# Side-chain changes in a nanobody against a PilZ domain-containing protein

A phenylalanine in the loop at the N-terminus marks the binding site on this target, a PilZ domain-containing protein from Cytophagales. The binder is a 118-residue nanobody, numbered sequentially along its chain. All structures and outcomes here are model predictions, untested by experiment.

Target sequence: MSFPTGGFFNIEKVVEIPYNLEYGGFRRLLLTGRVDFGIVKMGDILCIPLKSGMHYHQRIHGIQLMRDQLNEATPDNNTVSLVFRSPEVKTEDIKTDLAYVMPLAY

Starting binder: QVQLVESGGGLVQAGGSLRLSCAASGSTSSINFMGWYRQAPGKQRDFLAVIDREGNTYYADSVKGRFTISRDNAKNTAYLQMNSLKVEDTAVYYCAAFNLGPPYARYWGQGTQVTVSS

Here is the predicted structure of the unmutated complex.
Amino acid sequence: MSFPTGGFFNIEKVVEIPYNLEYGGFRRLLLTGRVDFGIVKMGDILCIPLKSGMHYHQRIHGIQLMRDQLNEATPDNNTVSLVFRSPEVKTEDIKTDLAYVMPLAY
Amino acid sequence: QVQLVESGGGLVQAGGSLRLSCAASGSTSSINFMGWYRQAPGKQRDFLAVIDREGNTYYADSVKGRFTISRDNAKNTAYLQMNSLKVEDTAVYYCAAFNLGPPYARYWGQGTQVTVSS
């Protein structure tokens, strides 16, 4: 990547995974999509668009490519899933649109 | 606030070329990147290209080699030169501008229709 910045993630699919002992017993939100440009890293706070026009932000708890865990995603990874634990919004409220990494304050 | 106005869309035959423009107005000194997206009916908005103030660019694989983004910082205008157009390039094309803040702000234009006929 010759154009690094905080990532812009185009959400293609929204999935909620209910409580499951195999995955530690947490409800999880998966946002499946692609990084359009920039870098999305583990622990980044993603600003997620809602159908209401508001934004919901939450820390990324996982980045998955198939069954592999990644520390970061770029456009070269193609489709990945961003994993969030215990979401405070319903999956139907999330807009399949552009999400972005919240800039860090100094 | 930033306002974005796209122009240059229209009907073009496959294999043809078209140049889109996006003029930014308002608080334009805070814009770090300008970019282009498109949205075909029933599909989500897809990334095409982005350019920073220094002229560095990044392209989606689907348009690399056919589309060229450029920018005139003095006019606060971004351009998208589209060559070798295909029917699948038919979409509404949106300009985007990004202020990386804080606070972060992202702006969209109203869109311009591009229709590629066979």
């Amino acid at each position: 990547m010759s154009f690094p910045t905080g990532g812009f993630f185009n959400i293609e699919k929204v999935v909620e995974i209910p409580y499951n002992l195999e995955y530690g017993g947490f409800r999880r939100l998966l946002l499946t999509g692609r990084v359009d440009f920039g870098i999305v890293k583990m622990g980044d706070i993603l600003c997620i668009p809602l159908k209401s026009g508001m934004h919901y932000h939450q820390r990324i708890h996982g980045i998955q490519l198939m069954r592999d865990q990644l520390n970061e995603a770029t456009p070269d990874n193609n489709t990945v899933s961003l994993v969030f634990r215990s979401p405070e919004v319903k999956t139907e409220d999330i807009k399949t649109d552009l999400a972005y990494v919240m800039p860090l304050a100094y | 606030q930033v306002q974005l106005v796209e122009s240059g869309g229209g009907l073009v035959q496959a294999g043809g070329s078209l140049r889109l423009s996006c003029a930014a107005s308002g608080s334009t000194s805070s814009i770090n990147f300008m970019g282009w997206y498109r949205q075909a009916p029933g599909k989500q908005r897809d990334f095409l290209a982005v350019i920073d103030r220094e002229g560095n660019t990044y392209y989606a694989d689907s348009v690399k080699g056919r589309f060229t983004i450029s920018r005139d910082n003095a006019k606060n205008t971004a351009y998208l030169q589209m060559n070798s157009l295909k029917v699948e390039d038919t979409a509404v094309y949106y300009c985007a501008a990004f202020n990386l803040g804080p606070p972060y702000a992202r702006y969209w234009g109203q869109g311009t229709q591009v229709t590629v006929s066979s």

Initially, the binder's CDR1 and CDR2 gather around that phenylalanine, target F3. CDR3 lies against target F8, L98 and Y100, and the framework meets target D36 and F37. Each mutant is built on the running best and compared with it.

## 1. Y58S+Y104H

Binder Y58, in CDR2, touches target F3, F37 and P75, while Y104, in CDR3, touches target Y100 and P103. The mutant is predicted to bind about as well as the starting design, which is retained. Serine keeps both phenylalanine contacts, and histidine meets target P49, H55 and Y100 and hydrogen-bonds to the L98 backbone. A large ring may be unnecessary at 58.

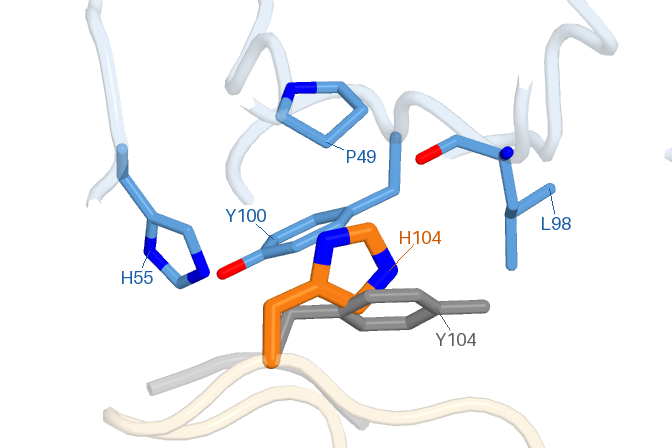
Y104H near target P49, H55, L98 and Y100, with the old binder overlaid on the new pose (old side chain gray, new orange, target blue). Only one of the repeated predictions is pictured each time, with dashes for its possible hydrogen bonds; only those that persist from model to model count as bonds in the text.

## 2. Y58W+Y104N

The same tyrosines change, starting from the same contacts. Modelled with the target, this mutant appears a weaker binder and is dropped. Tryptophan reaches target F3 and P4 but misses F37, and asparagine keeps only target Y100. The pose shifts, costing binder R45 its backbone hydrogen bond to target N10. Excess bulk at 58 or the missing ring at 104 could be responsible.

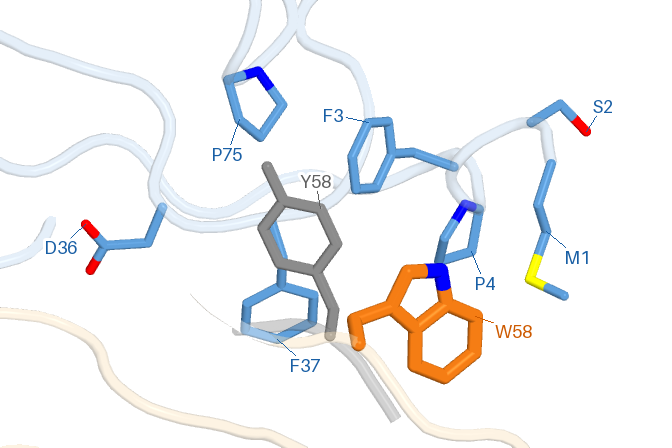
Y58W beside target F3, P4, F37 and P75.

## 3. F33L+R106L

Binder F33, in CDR1, rests on target F3 and T5. R106, in CDR3, lies against target L98 and hydrogen-bonds to its backbone. The predicted effect is stronger binding, and the mutant becomes the running best. Leucine 33 contacts target F3, F8 and F37, while leucine 106 keeps only the nonpolar contact. The smaller, branched side chain at 33 plausibly fits better among the rings, although neither change is isolated.

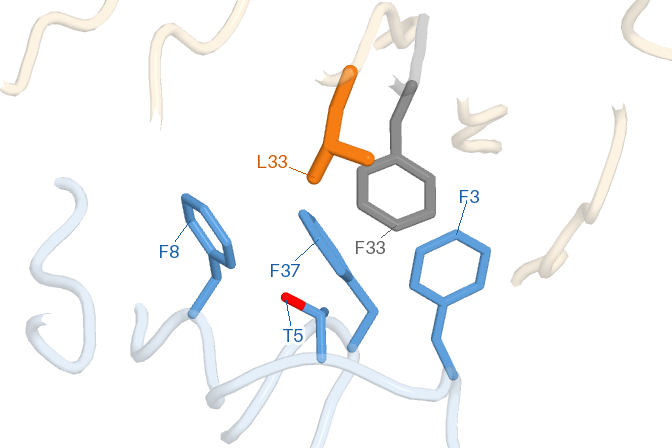
F33L among target F3, T5, F8 and F37.

## 4. F98Y+L100Y

In CDR3, binder F98 touches target F8 and F37, and L100 touches target F8. The mutant is predicted to perform on par with the running best and is not kept. Tyrosine 98 meets target F8, Y100 and P103, and tyrosine 100 hydrogen-bonds to target T5. These gains may merely offset the contacts given up.

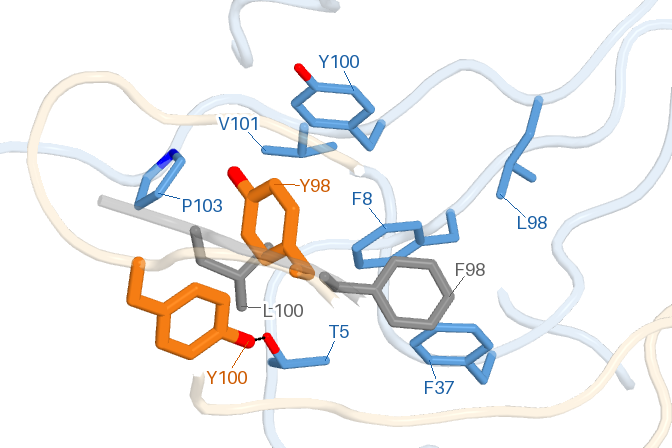
F98Y+L100Y near target T5, F8, F37 and Y100.

## 5. D52Y+F98H

Binder D52, in CDR2, contacts target F3, and F98 contacts target F8 and F37. This mutant is expected to bind far more loosely and is discarded. Tyrosine spreads across target F3, P4 and T5, and histidine meets target F8 and Y100, but binder L33 and V50 lose target F3. The new tyrosine may displace its neighbours, or histidine may be too polar here.

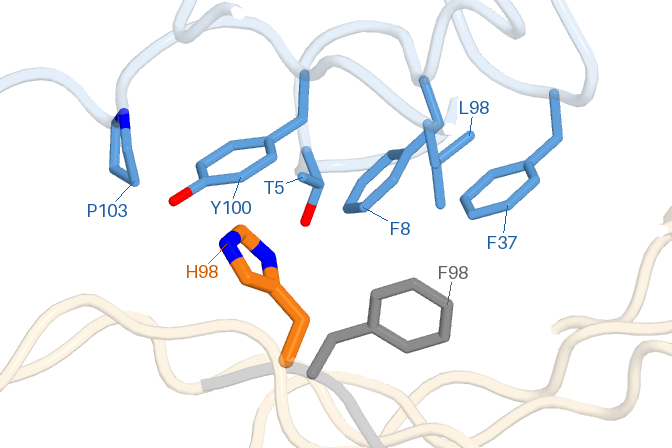
F98H near target F8, F37 and Y100.

## 6. F98I+Y104R

Binder F98 sits against target F8 and F37. Y104 now touches target Y100, M102 and P103 and hydrogen-bonds to the P103 backbone. The changes are predicted to leave the binder less able to bind and are dropped. Isoleucine keeps only target F8. Arginine touches target Y100 and P103 and bonds to the V101 backbone, but its flexible, charged chain may suit this largely nonpolar patch poorly.

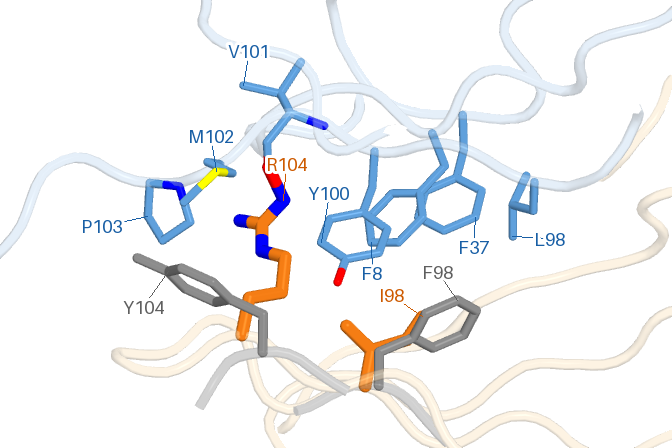
F98I+Y104R near target F8, Y100, V101 and P103.

## 7. F98L+Y104R

Binder F98 and Y104 start from those same contacts. The modelled mutant is seemingly a weaker binder, so the running best stands. Leucine meets target F8 and Y100, while arginine retains target M102, P103 and the backbone bond but loses Y100. Two different partners at 98 give a similar result, casting suspicion on arginine.

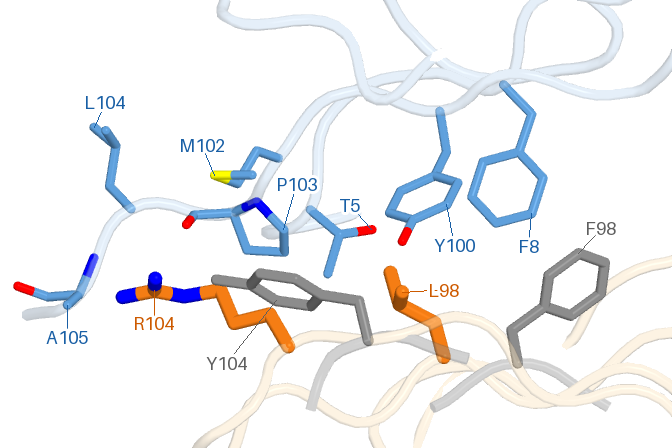
F98L+Y104R near target F8, Y100, M102 and P103.

## 8. F98I+Y104F

Again the changes replace binder F98, on target F8 and F37, and Y104, on target Y100, M102 and P103. Computed binding is neither clearly stronger nor weaker, and the mutant is set aside. Isoleucine touches target F8, and phenylalanine touches target F8 and Y100. Only position 104 differs from mutant 6, so a ring appears preferable to arginine there, even without a hydroxyl.

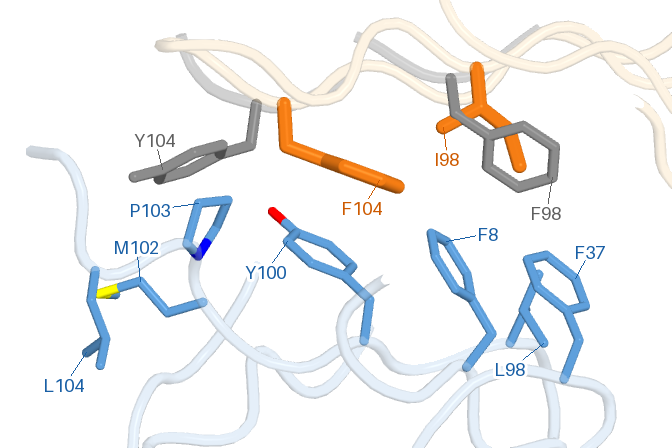
F98I+Y104F near target F8, F37 and Y100.

## 9. N56Y+Y58V

In CDR2, binder N56 only grazes target F3, while Y58 spans target F3, F37 and P75. The mutant is predicted to perform worse than the running best and is dropped. Tyrosine 56 contacts target M1 and F3, but valine keeps only F3. Contact with the probably mobile N-terminus may not compensate for losing target F37.

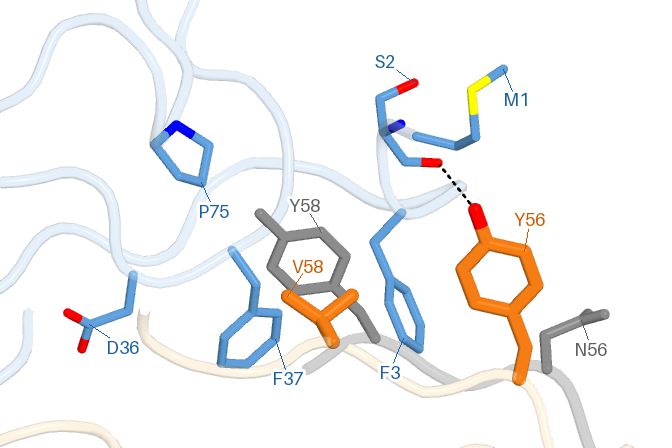
N56Y+Y58V near target M1, F3, F37 and P75.

## 10. Y58Q+F98I

Binder Y58 touches target F3, F37 and P75, and F98 touches target F8 and F37. This mutant is expected to bind more tightly and becomes the running best. Glutamine keeps target F3 and F37, and isoleucine keeps F8. The pose shifts, bringing binder Y37 against target L98 and letting binder Q44 hydrogen-bond to target R34. Slimmer side chains may allow this reseating, though neither change earns the credit alone.

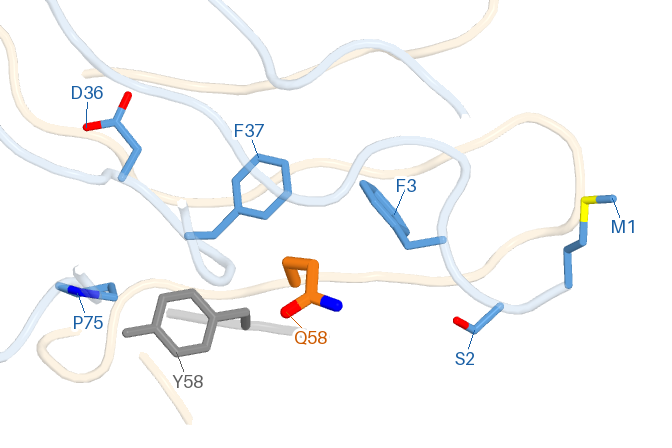
Y58Q beside target F3, F37 and P75.

## 11. Q58Y+L106M

Binder Q58 contacts target F3 and F37, and L106 contacts target D97 and L98. The mutant is predicted to be less able to bind and is not kept. Tyrosine touches the same phenylalanines, while methionine keeps only target L98. The lost D97 contact or the extra bulk at 58 may matter, but the contacts explain little.

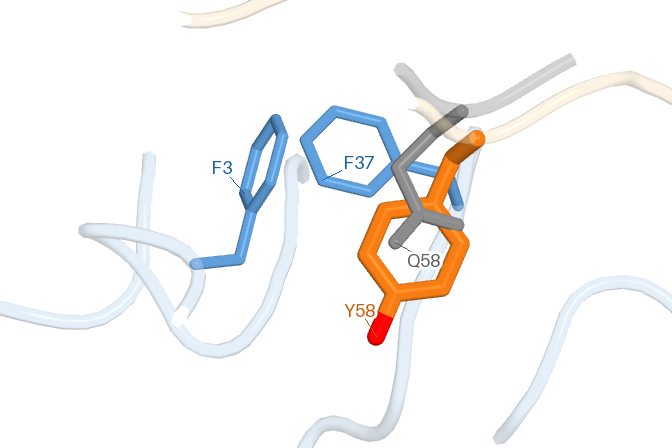
Q58Y beside target F3 and F37.

## 12. D52Y+L100M

Binder D52 touches target F3 and P4. Binder L100 lies against target P4, Y100 and P103, with a backbone hydrogen bond to target Y100. The modelled mutant appears a far weaker binder and is discarded. The pose shifts: tyrosine meets target F3 and T5, methionine reaches only target Y106, and binder L33 loses target F3, P4 and F8. As in mutant 5, tyrosine 52 may crowd L33 off F3.

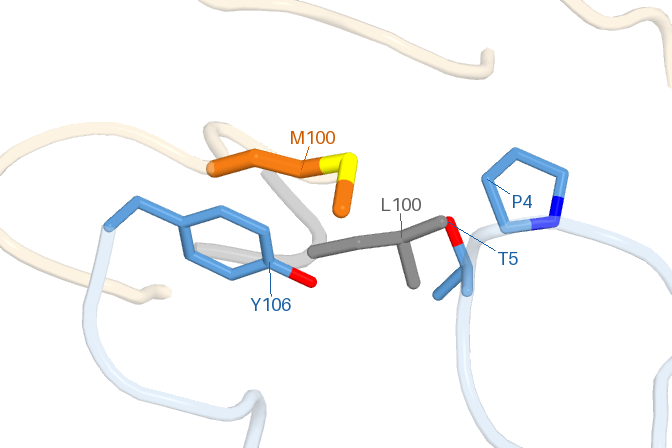
L100M near target P4, T5 and Y106, with the old binder overlaid on the new pose.

## 13. L33F+L106F

Binder L33 sits among target F3, P4 and F8, and L106 touches target D97 and L98. The predicted effect is much weaker binding, and the running best stands. Phenylalanine 33 returns to target F3 and T5, while phenylalanine 106 meets target F8 and L98. The pose shifts, and binder Q44 loses its bond to target R34. This fits a preference for leucine at 33, though either ring could be responsible.

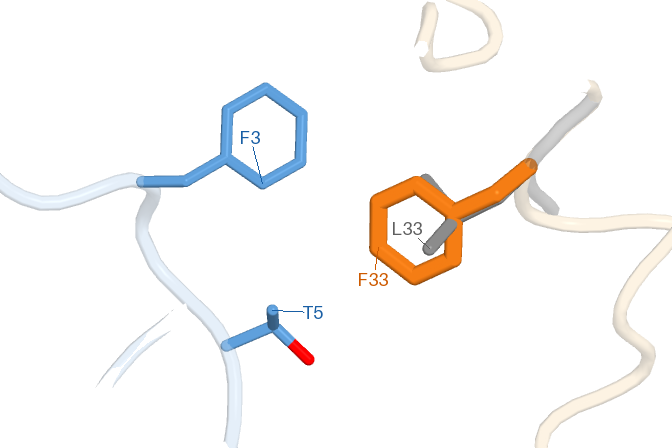
L33F near target F3 and T5, with the old binder overlaid on the new pose.

## 14. N56D+Q58Y

Binder N56 touches target F3, and Q58 touches target F3 and F37. The mutant is predicted to fall short of the running best and is dropped. Aspartate hydrogen-bonds to the backbone of target S2, and tyrosine adds target P75, but binder Q44 and L100 lose their bonds to target R34 and Y100. Together with mutant 11, this suggests that tyrosine 58 suits the reseated pose less well.

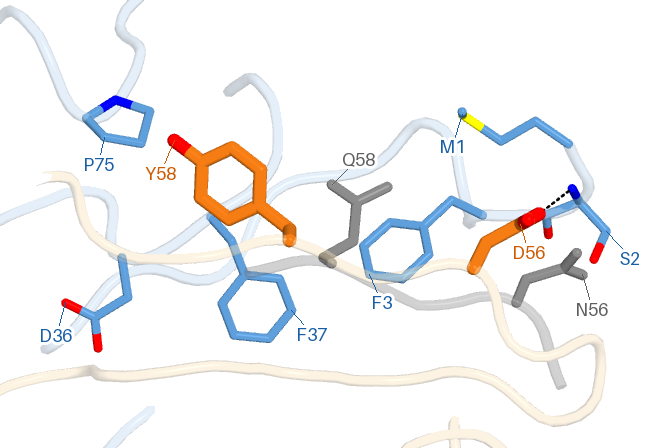
N56D+Q58Y near target S2, F3, F37 and P75.

## 15. Q58I+L100Y

Binder Q58 contacts target F3 and F37, while L100 contacts target P4, Y100 and P103. This mutant is expected to bind far more loosely and is discarded. Isoleucine keeps both phenylalanines, but tyrosine retains only target P103, and the salt bridge from binder D46 to target R34 disappears. Tyrosine 100 is tolerated in mutant 4, so any penalty from it probably depends on the pose or its neighbours.

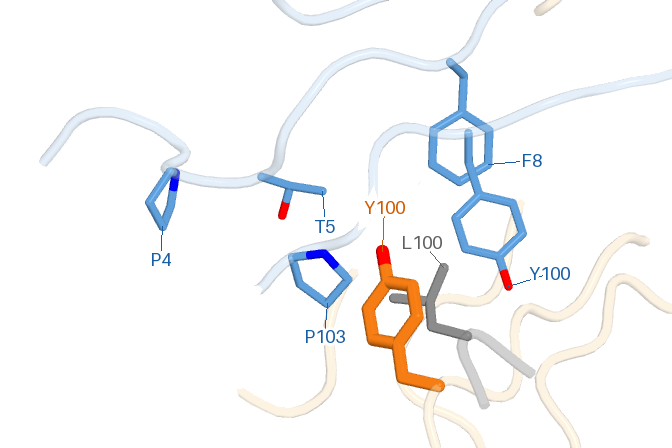
L100Y near target P4, Y100 and P103.

## 16. P102W+L106R

In CDR3, binder P102 has no consistent target contact, and L106 touches target D97 and L98. The changes are predicted to leave the binder better able to bind, and the mutant becomes the running best. Tryptophan rests on target M54. Arginine keeps target L98, hydrogen-bonds to target N10 and forms a salt bridge with target D97. This is the starting residue at 106, apparently now placed to reach polar partners. Either change could supply the gain.

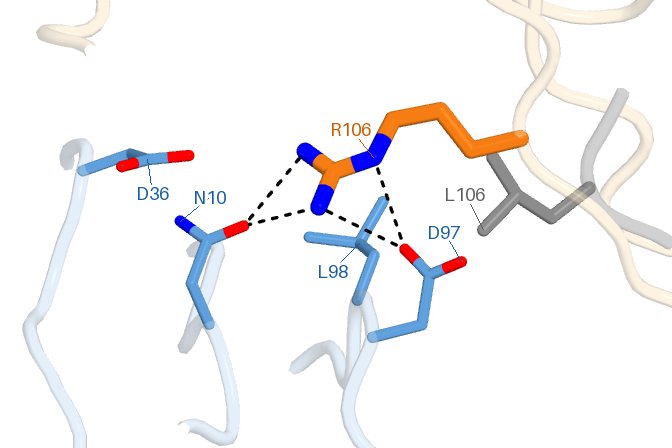
L106R near target N10, D36, D97 and L98.

## The resulting design

Mutant 16 is the overall best, carrying F33L+Y58Q+F98I+P102W relative to the start. It is predicted to bind far better, with a confidently modelled interface.

Final binder: QVQLVESGGGLVQAGGSLRLSCAASGSTSSINLMGWYRQAPGKQRDFLAVIDREGNTQYADSVKGRFTISRDNAKNTAYLQMNSLKVEDTAVYYCAAINLGWPYARYWGQGTQVTVSS

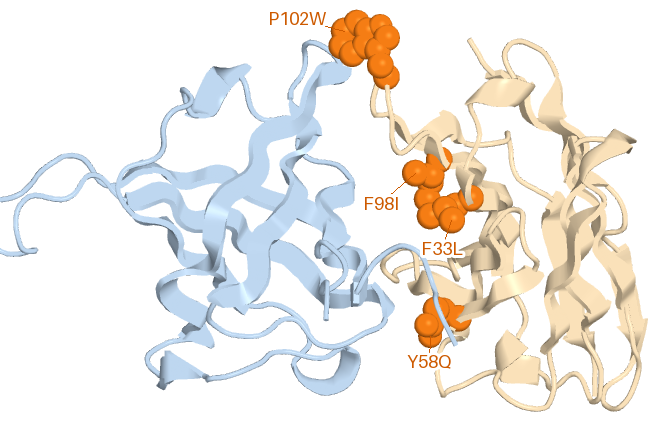
The whole final complex, with the target pale blue, the binder pale orange and side chains that differ from the start as orange spheres.

## What the target wants

The predictions favor compact nonpolar side chains against target F3, F8 and F37: binder L33, V50 and I98, supported by F47. At binder 58, they favor a slim polar residue that reaches both F3 and F37.

In CDR3, they favor leucine at 100 against target Y100 and a ring at 104, where tyrosine finally meets target P49, H55, L98 and Y100. Tryptophan 102 on target M54 and arginine 106 beside target N10 and D97 are favored as a pair. The framework supplies further polar contacts: binder Y37 with target D36, and binder Q44, R45 and D46 with target R34.

The predictions argue against tyrosine at 52, arginine at 104 and bulky rings at 33 or 58. Because changes come in pairs, most of these preferences remain inferences.